Designing a minibinder for a Clostridiaceae ribonuclease P protein

An arginine in a surface loop marked one edge of the site, offering a binder both its positive charge and its exposed backbone. It belonged to the target, the ribonuclease P protein component of a Clostridiaceae bacterium. All structures and binding effects described here were computed, and none was measured.

The target sequence was: MMTRAGRLTNNRDFTRVYRKGTWKRGRFIGLHFLKHRGRYASGSARVGFTVNRSLKNAVERNRMKRLLREAFRLSQLIIMPGVDMVVSGRWKKESEPRLPDLIDELQKLITEAGIGSIASPCEKNISENNLD

The starting binder, 89 residues long, was: QDAEGLLFYLDYLFNMVDEPEADKMYDEVAKELSEGKVIKELEELMEAAEEKDVSPEEMKEIMENVLEAYKGKGVSGKEYLKAVIKAIQ

This is the structural model for those sequences.
């Protein structure tokens, strides 16, 4: 596993995700992803984060990015090798989601996209909190 | 590439620069995208960056240098993107 696993590291790779990837939209998050083939298919998965640039306050942009990174870290998602993806925040300040909502949406988008799985699904709270 | 996907790329680019004048340039281009307009400069920038294999550090430096050169001149968002393309090539 690369020590820099989880970050997109050059603009060409980010541009390829946009030009050749697939995109899915959730309520709060936009997900854009590309599954590489050939020699790049065995590489570590890479994740980039973008924020709604229409937020003019740097503190708010940094908060959105921090929330996205934290939600991803806590999601316990395992991403397939050879996947590059970009996670984008798409909420207004007054409609900011709670962290559990972001975690749930990330899990849903990524598993529905077929690019990852939850590391411990059977250890999720089985009390059915998430099924209503 | 639809308008929503182009907006994500625009967000990616403009998150490299954190200056008030960049806010205005971003807003101009983002508004046109929301109106469904084709933004050739954004597509050309993507192509140029891919062709030249521009690193994130190089892209940030290019965007900052071009922004500094145009500071205070009232350059439109599209004019800014054209200048970035030229600096890449």

That arginine, target R53, was surrounded by binder D11, F14, V17, D23 and Y26. The binder's first helix laid F8, Y9 and Y12 across the target's strands and the helix carrying target F14 and Y18. Around them, acidic binder residues paired with a rim of basic target side chains. Each mutant carried one or more swaps in the binder and was compared with the baseline, the best design up to that point.

The first mutant, E4→A/D27→N, was predicted to recognize the target less well. Binder E4 had formed salt bridges with target R25 and R90, and binder D27 with target K56. Removing these negative charges plausibly reduced attraction to the basic rim, but the mutant could not be placed reliably on the target, and neither swap could be blamed alone.

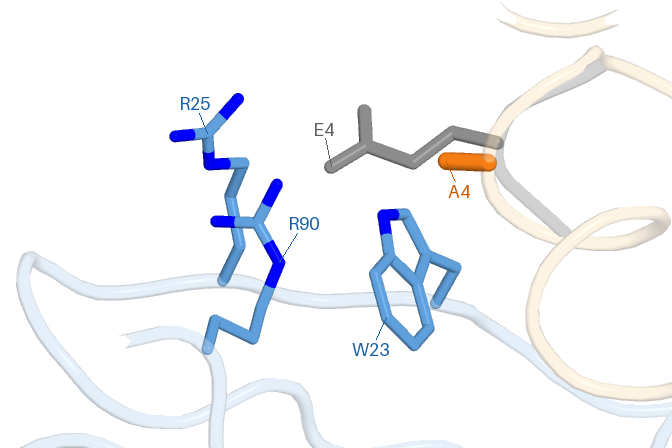
Binder swap E4→A beside target W23, R25 and R90, with the old side chain in gray, the new one in orange and target residues in blue. Only one of the repeated predictions is pictured each time, with dashes for its possible hydrogen bonds; the text goes by what most predictions agree on, which may be fewer bonds.

The modeled complex suggested that Y9→N/M59→Y left binding about the same. Binder Y9 had touched target F14, T15 and Y18 and hydrogen-bonded to T15, whereas the smaller asparagine reached only Y18. Meanwhile, binder Y59 settled against target N11, which methionine had only grazed. A loss and a gain may have offset each other, and the baseline stayed.

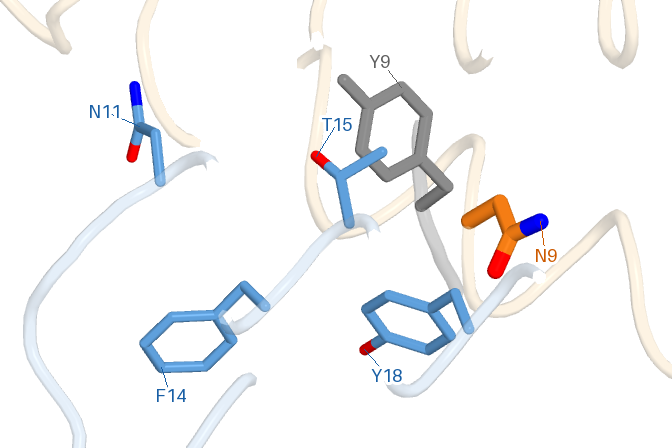
Binder swap Y9→N with target N11, F14, T15 and Y18.

M46→L was flagged as probably indistinguishable from the baseline in predicted binding. The methionine had stretched across target T15, Y18 and R19, while the shorter, branched leucine met only T15. The longer reach apparently added little here, and the swap was not kept.

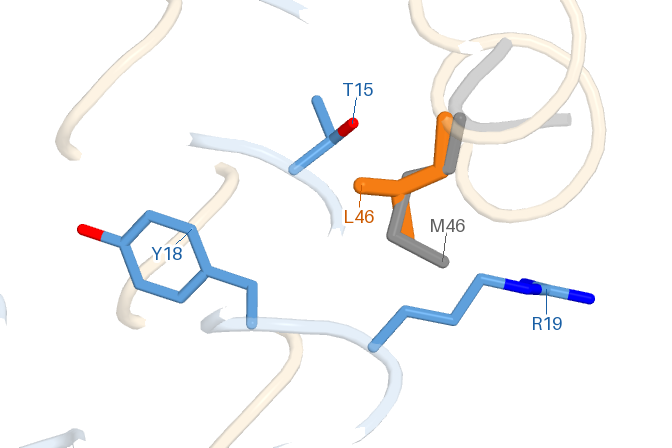
Binder swap M46→L with target T15, Y18 and R19.

With D11→E, recognition was expected to deteriorate. Binder D11 had rested against target R53 and hydrogen-bonded to its backbone, but the mutant had no dependable bound arrangement. Glutamate keeps the charge and adds a methylene group, so the likely problem was reach: a backbone partner can do little to accommodate a longer side chain.

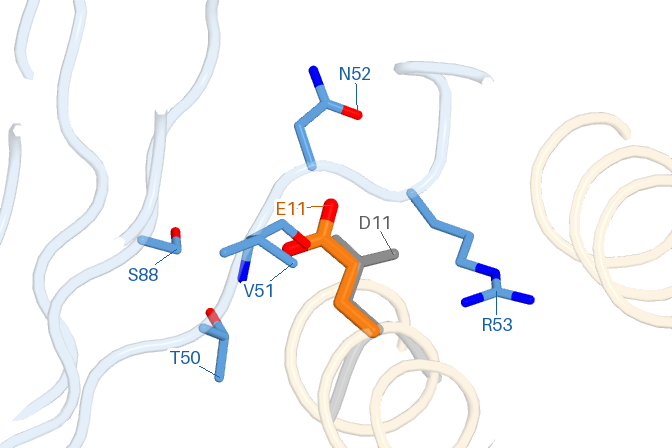
Binder swap D11→E with target T50, V51, N52, R53 and S88.

Modeling suggested that F14→E loosened binding. Binder F14 had held target R53 through a backbone hydrogen bond and close packing. An acid might seem a natural neighbor for arginine, but it offers less nonpolar surface than phenylalanine. That explanation remained tentative, because the mutant's position on the target was uncertain.

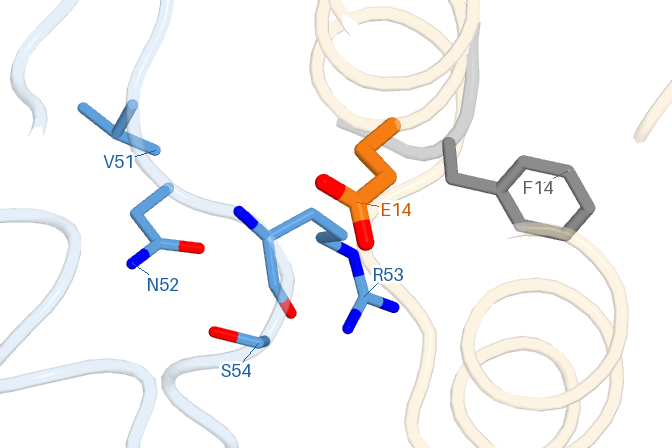
Binder swap F14→E, laid onto the earlier design's pose, with target V51, N52, R53 and S54.

F14→P/E50→D was predicted to be looser than the baseline, and it yielded no trustworthy contacts. Proline may have distorted the helical backbone through which binder F14 bonded to target R53. Shortening binder E50 may also have strained its salt bridges to target R16 and R19, but the effects could not be separated.

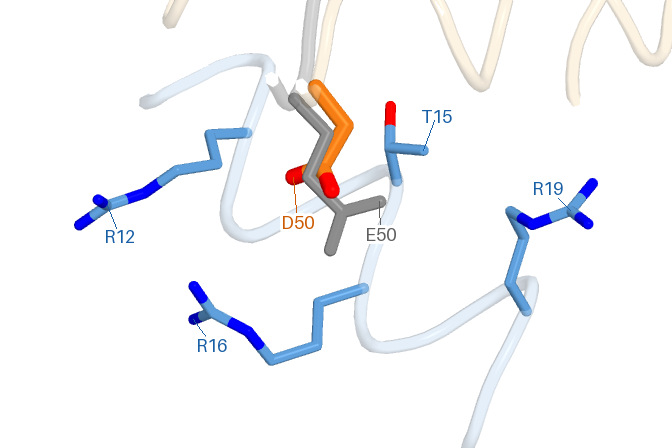
Binder swap E50→D with target R12, T15, R16 and R19.

With E4→W, recognition was expected to continue essentially unaltered. Tryptophan gave up the salt bridges to target R25 and R90 and instead lay against target W23 and R90. Its broad ring may have repaid in packing what was lost in charge. The starting design remained the baseline.

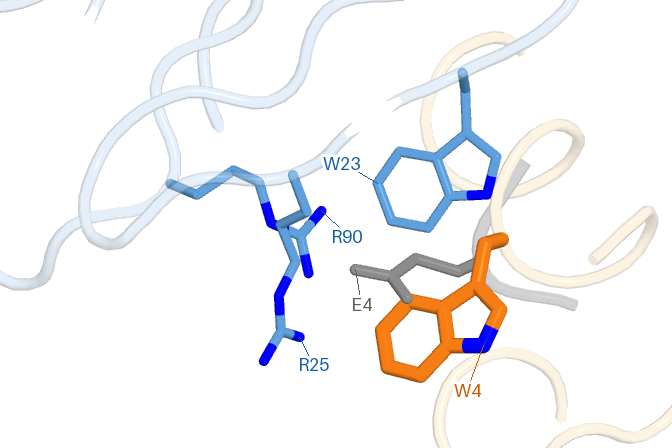
Binder swap E4→W with target W23, R25 and R90.

The calculations suggested that D27→E weakened binding. Binder D27 had paired with target K56, and no convincing complex emerged for the longer glutamate. As at binder position 11, preserving the charge was not enough, which implied that the length of the acid mattered.

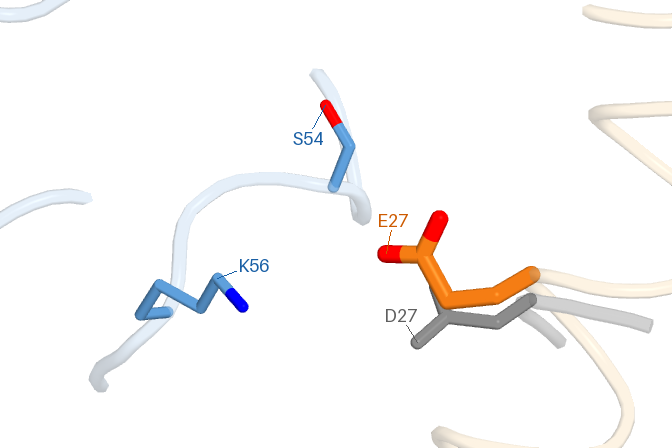
Binder swap D27→E with target S54 and K56.

G5→A/A49→V was predicted to bind far more tightly and became the new baseline. Binder G5 had scarcely reached target Y18, whereas alanine met the ring of target W23. Binder A49 had only brushed target N11, whereas valine fitted against both N11 and T15. Binder Y12 also gained contact with target Y18. Small nonpolar additions probably filled spare room, and alanine generally steadies a helix better than glycine does, although the credit belonged to the pair.

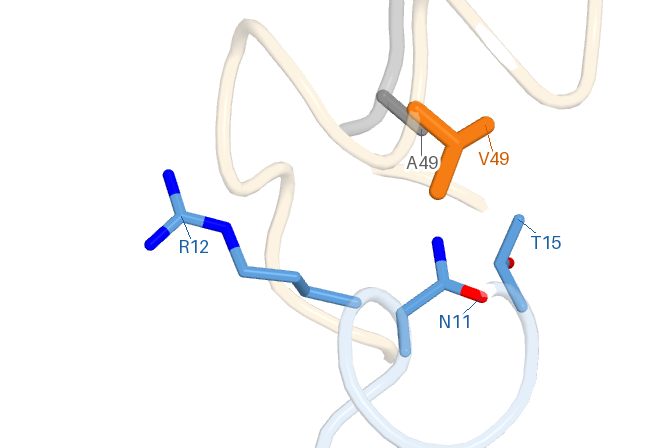
Binder swap A49→V with target N11, R12 and T15.

With D2→V/D11→Q, recognition was expected to deteriorate sharply. In the new baseline, binder D2 touched target W23, and binder D11 had added contact with target N52 and a salt bridge to target R90. Valine made no lasting contact. Neutral glutamine kept the bond to the backbone of target R53 but lost N52 and R90. This fitted a need for a short acid at position 11, though D2→V may have shared the blame.

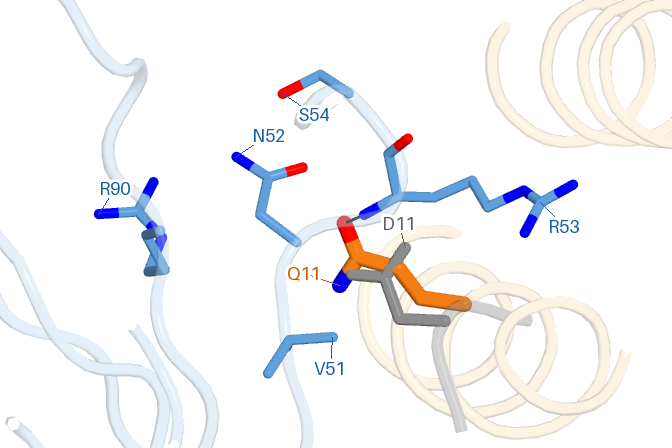
Binder swap D11→Q with target N52, R53 and R90 among its neighbors.

The modeled complex suggested that Y9→I/F14→M greatly loosened binding. Isoleucine still touched target Y18 but lost the tyrosine's packing and hydrogen bond with target T15. Methionine preserved the contacts of binder F14 with target R53. Since the earlier mutant containing Y9→N had also let go of target T15 without a net cost, the contacts did not fully explain so large a decline.

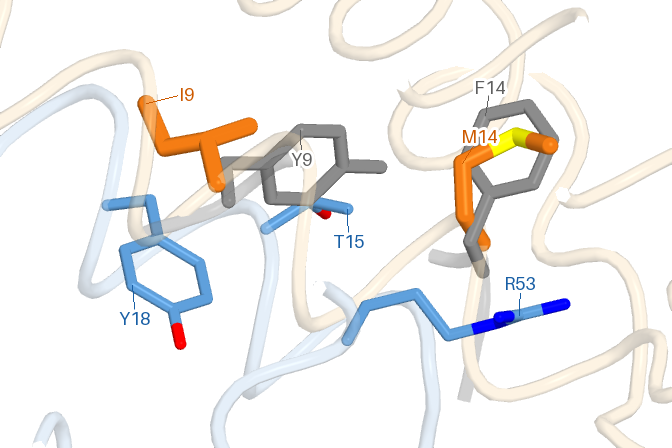
Binder swaps Y9→I/F14→M with target T15, Y18 and R53.

P56→M was flagged as tighter in the prediction and was carried into the baseline. Proline, in the binder's fourth helix, had touched only target N11, while the longer, flexible methionine reached target N10, N11 and F14. Binder D23 also gained a backbone hydrogen bond to target K56. The wider packing apparently helped outweigh the loss of binder Y9's hydrogen bond to target T15 and binder V49's contact with target N11.

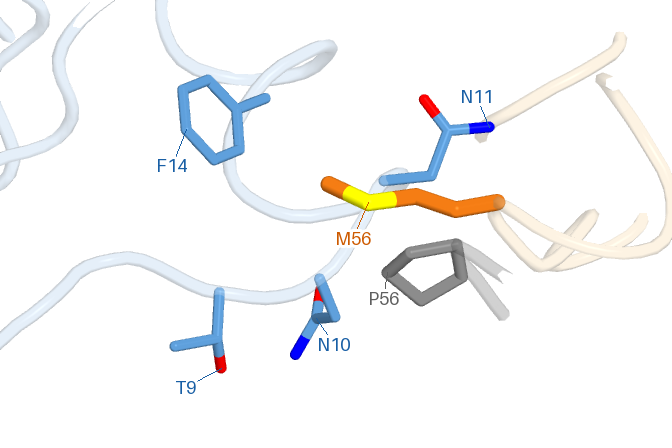
Binder swap P56→M with target T9, N10, N11 and F14.

With Y12→W, recognition was expected to become far worse. Binder Y12 had nestled against target F14 and Y18 while hydrogen-bonding to target N11. Tryptophan touched all of these and target T50 as well, but made no such bond. More contact evidently did not make up for a well-placed hydroxyl, or the larger ring fitted less comfortably.

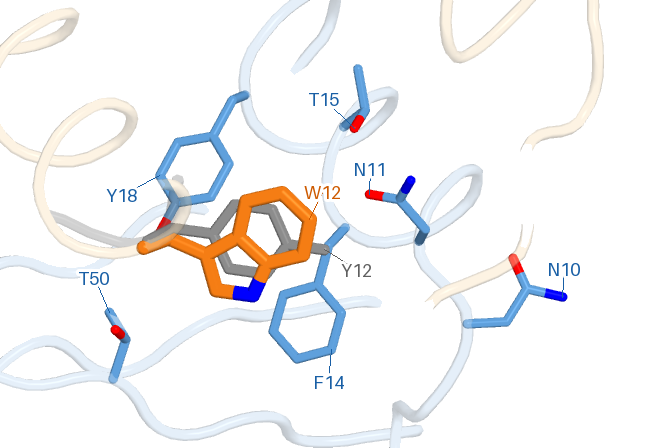
Binder swap Y12→W with target N11, F14, Y18 and T50 among its neighbors.

Modeling suggested that Y12→M/D18→Y loosened binding relative to the baseline. Methionine lay against target F14 and T50, losing target Y18 and the hydrogen bond to target N11. The new tyrosine at binder position 18 touched target R53 and R61 but could not keep the aspartate's salt bridge to R61. Each swap traded a polar interaction for packing, and either could have caused the decline.

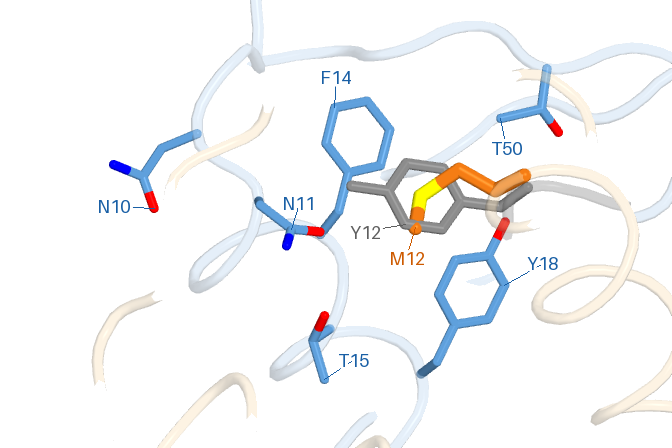
Binder swap Y12→M with nearby target residues including N11, F14, Y18 and T50.

Y12→L/M16→F was predicted to be far looser than the baseline. Leucine retained contact with target F14 and Y18 but could not hydrogen-bond to target N11. Binder position 16 merely skimmed that same asparagine before and after its swap. Farther along the helix, binder A5 and F8 lost contact with target W23, hinting that the whole helix sat differently.

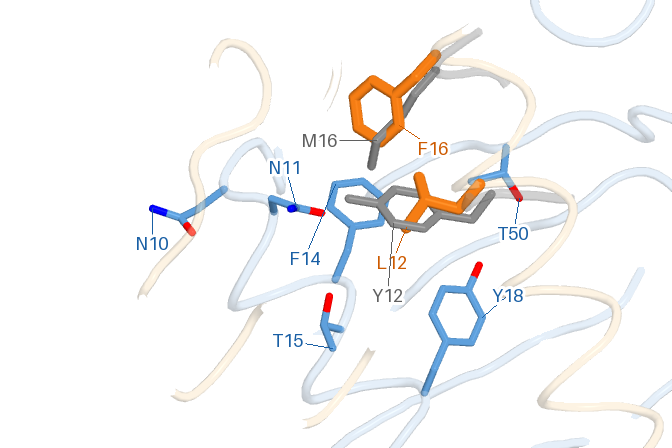
Binder swaps Y12→L/M16→F with target N10, N11, F14, T15, Y18 and T50.

With Y12→I, recognition was expected to fall steeply. Isoleucine met target F14, Y18 and T50, yet the hydrogen bond to target N11 was again absent. Every replacement for binder Y12 had lost that bond and fared worse, suggesting that the position needed tyrosine's combination of a flat ring and a polar tip.

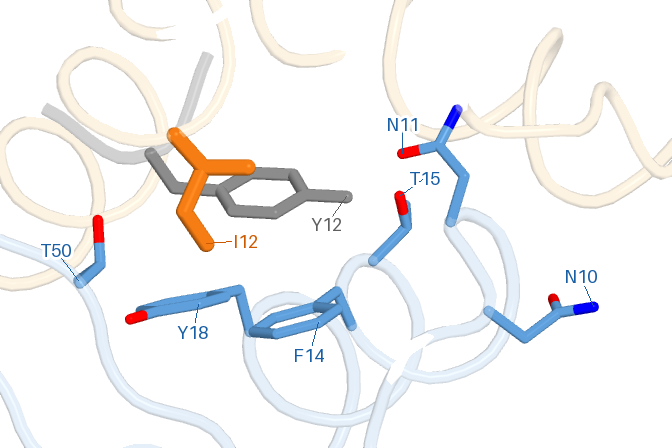
Binder swap Y12→I with surrounding target residues including N11, F14, Y18 and T50.

The modeled complex suggested that E19→L did not appreciably change binding. Both glutamate and leucine at this binder loop position made only glancing contact with target R53. The charge probably lay too far outside the interface to matter, and the baseline was retained.

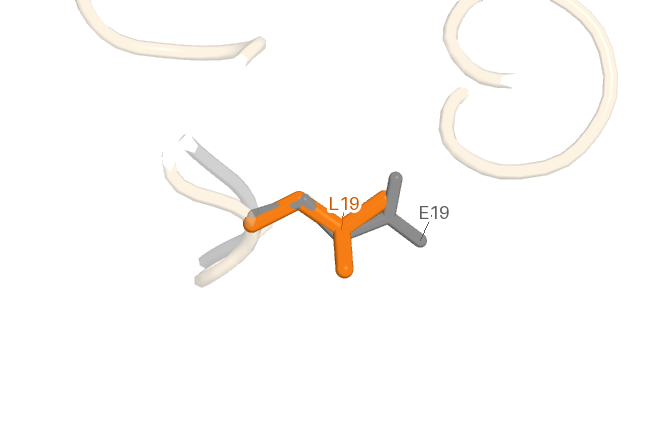
Binder swap E19→L, with no target residue close enough to be drawn.

The best design overall was therefore G5→A/A49→V/P56→M. It had a confidently modeled interface and was predicted to bind far better than the starting design.

Its sequence was: QDAEALLFYLDYLFNMVDEPEADKMYDEVAKELSEGKVIKELEELMEAVEEKDVSMEEMKEIMENVLEAYKGKGVSGKEYLKAVIKAIQ

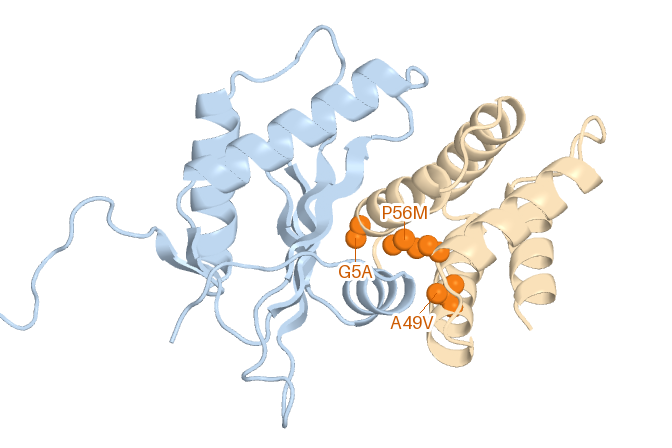
The whole final complex, with the target in pale blue, the binder in pale orange and the side chains that differ from the start as orange spheres.

Taken together, the predictions favored a binder whose first helix carried the core of the interface. Binder F8 covered the target's strands, Y9 lay against target T15 and Y18, and Y12 joined aromatic packing to a hydrogen bond with target N11. At target R53, they favored a short acid at binder position 11 to meet the backbone and a phenylalanine at binder position 14 to lie alongside. The basic rim was matched by binder acids, notably D27 opposite target K56, with D18, D23, E47 and E50 also forming salt bridges.

The predicted gains came from nonpolar side chains where contact had been sparse: alanine and valine together at binder positions 5 and 49, and methionine at 56. Binder positions 4, 19 and 46 each tolerated a nonpolar replacement without benefit. The predictions argued against lengthening binder D11 or D27, putting an acid in place of binder F14, and exchanging binder Y12 for a side chain that packed against the target but left its N11 without that hydrogen bond.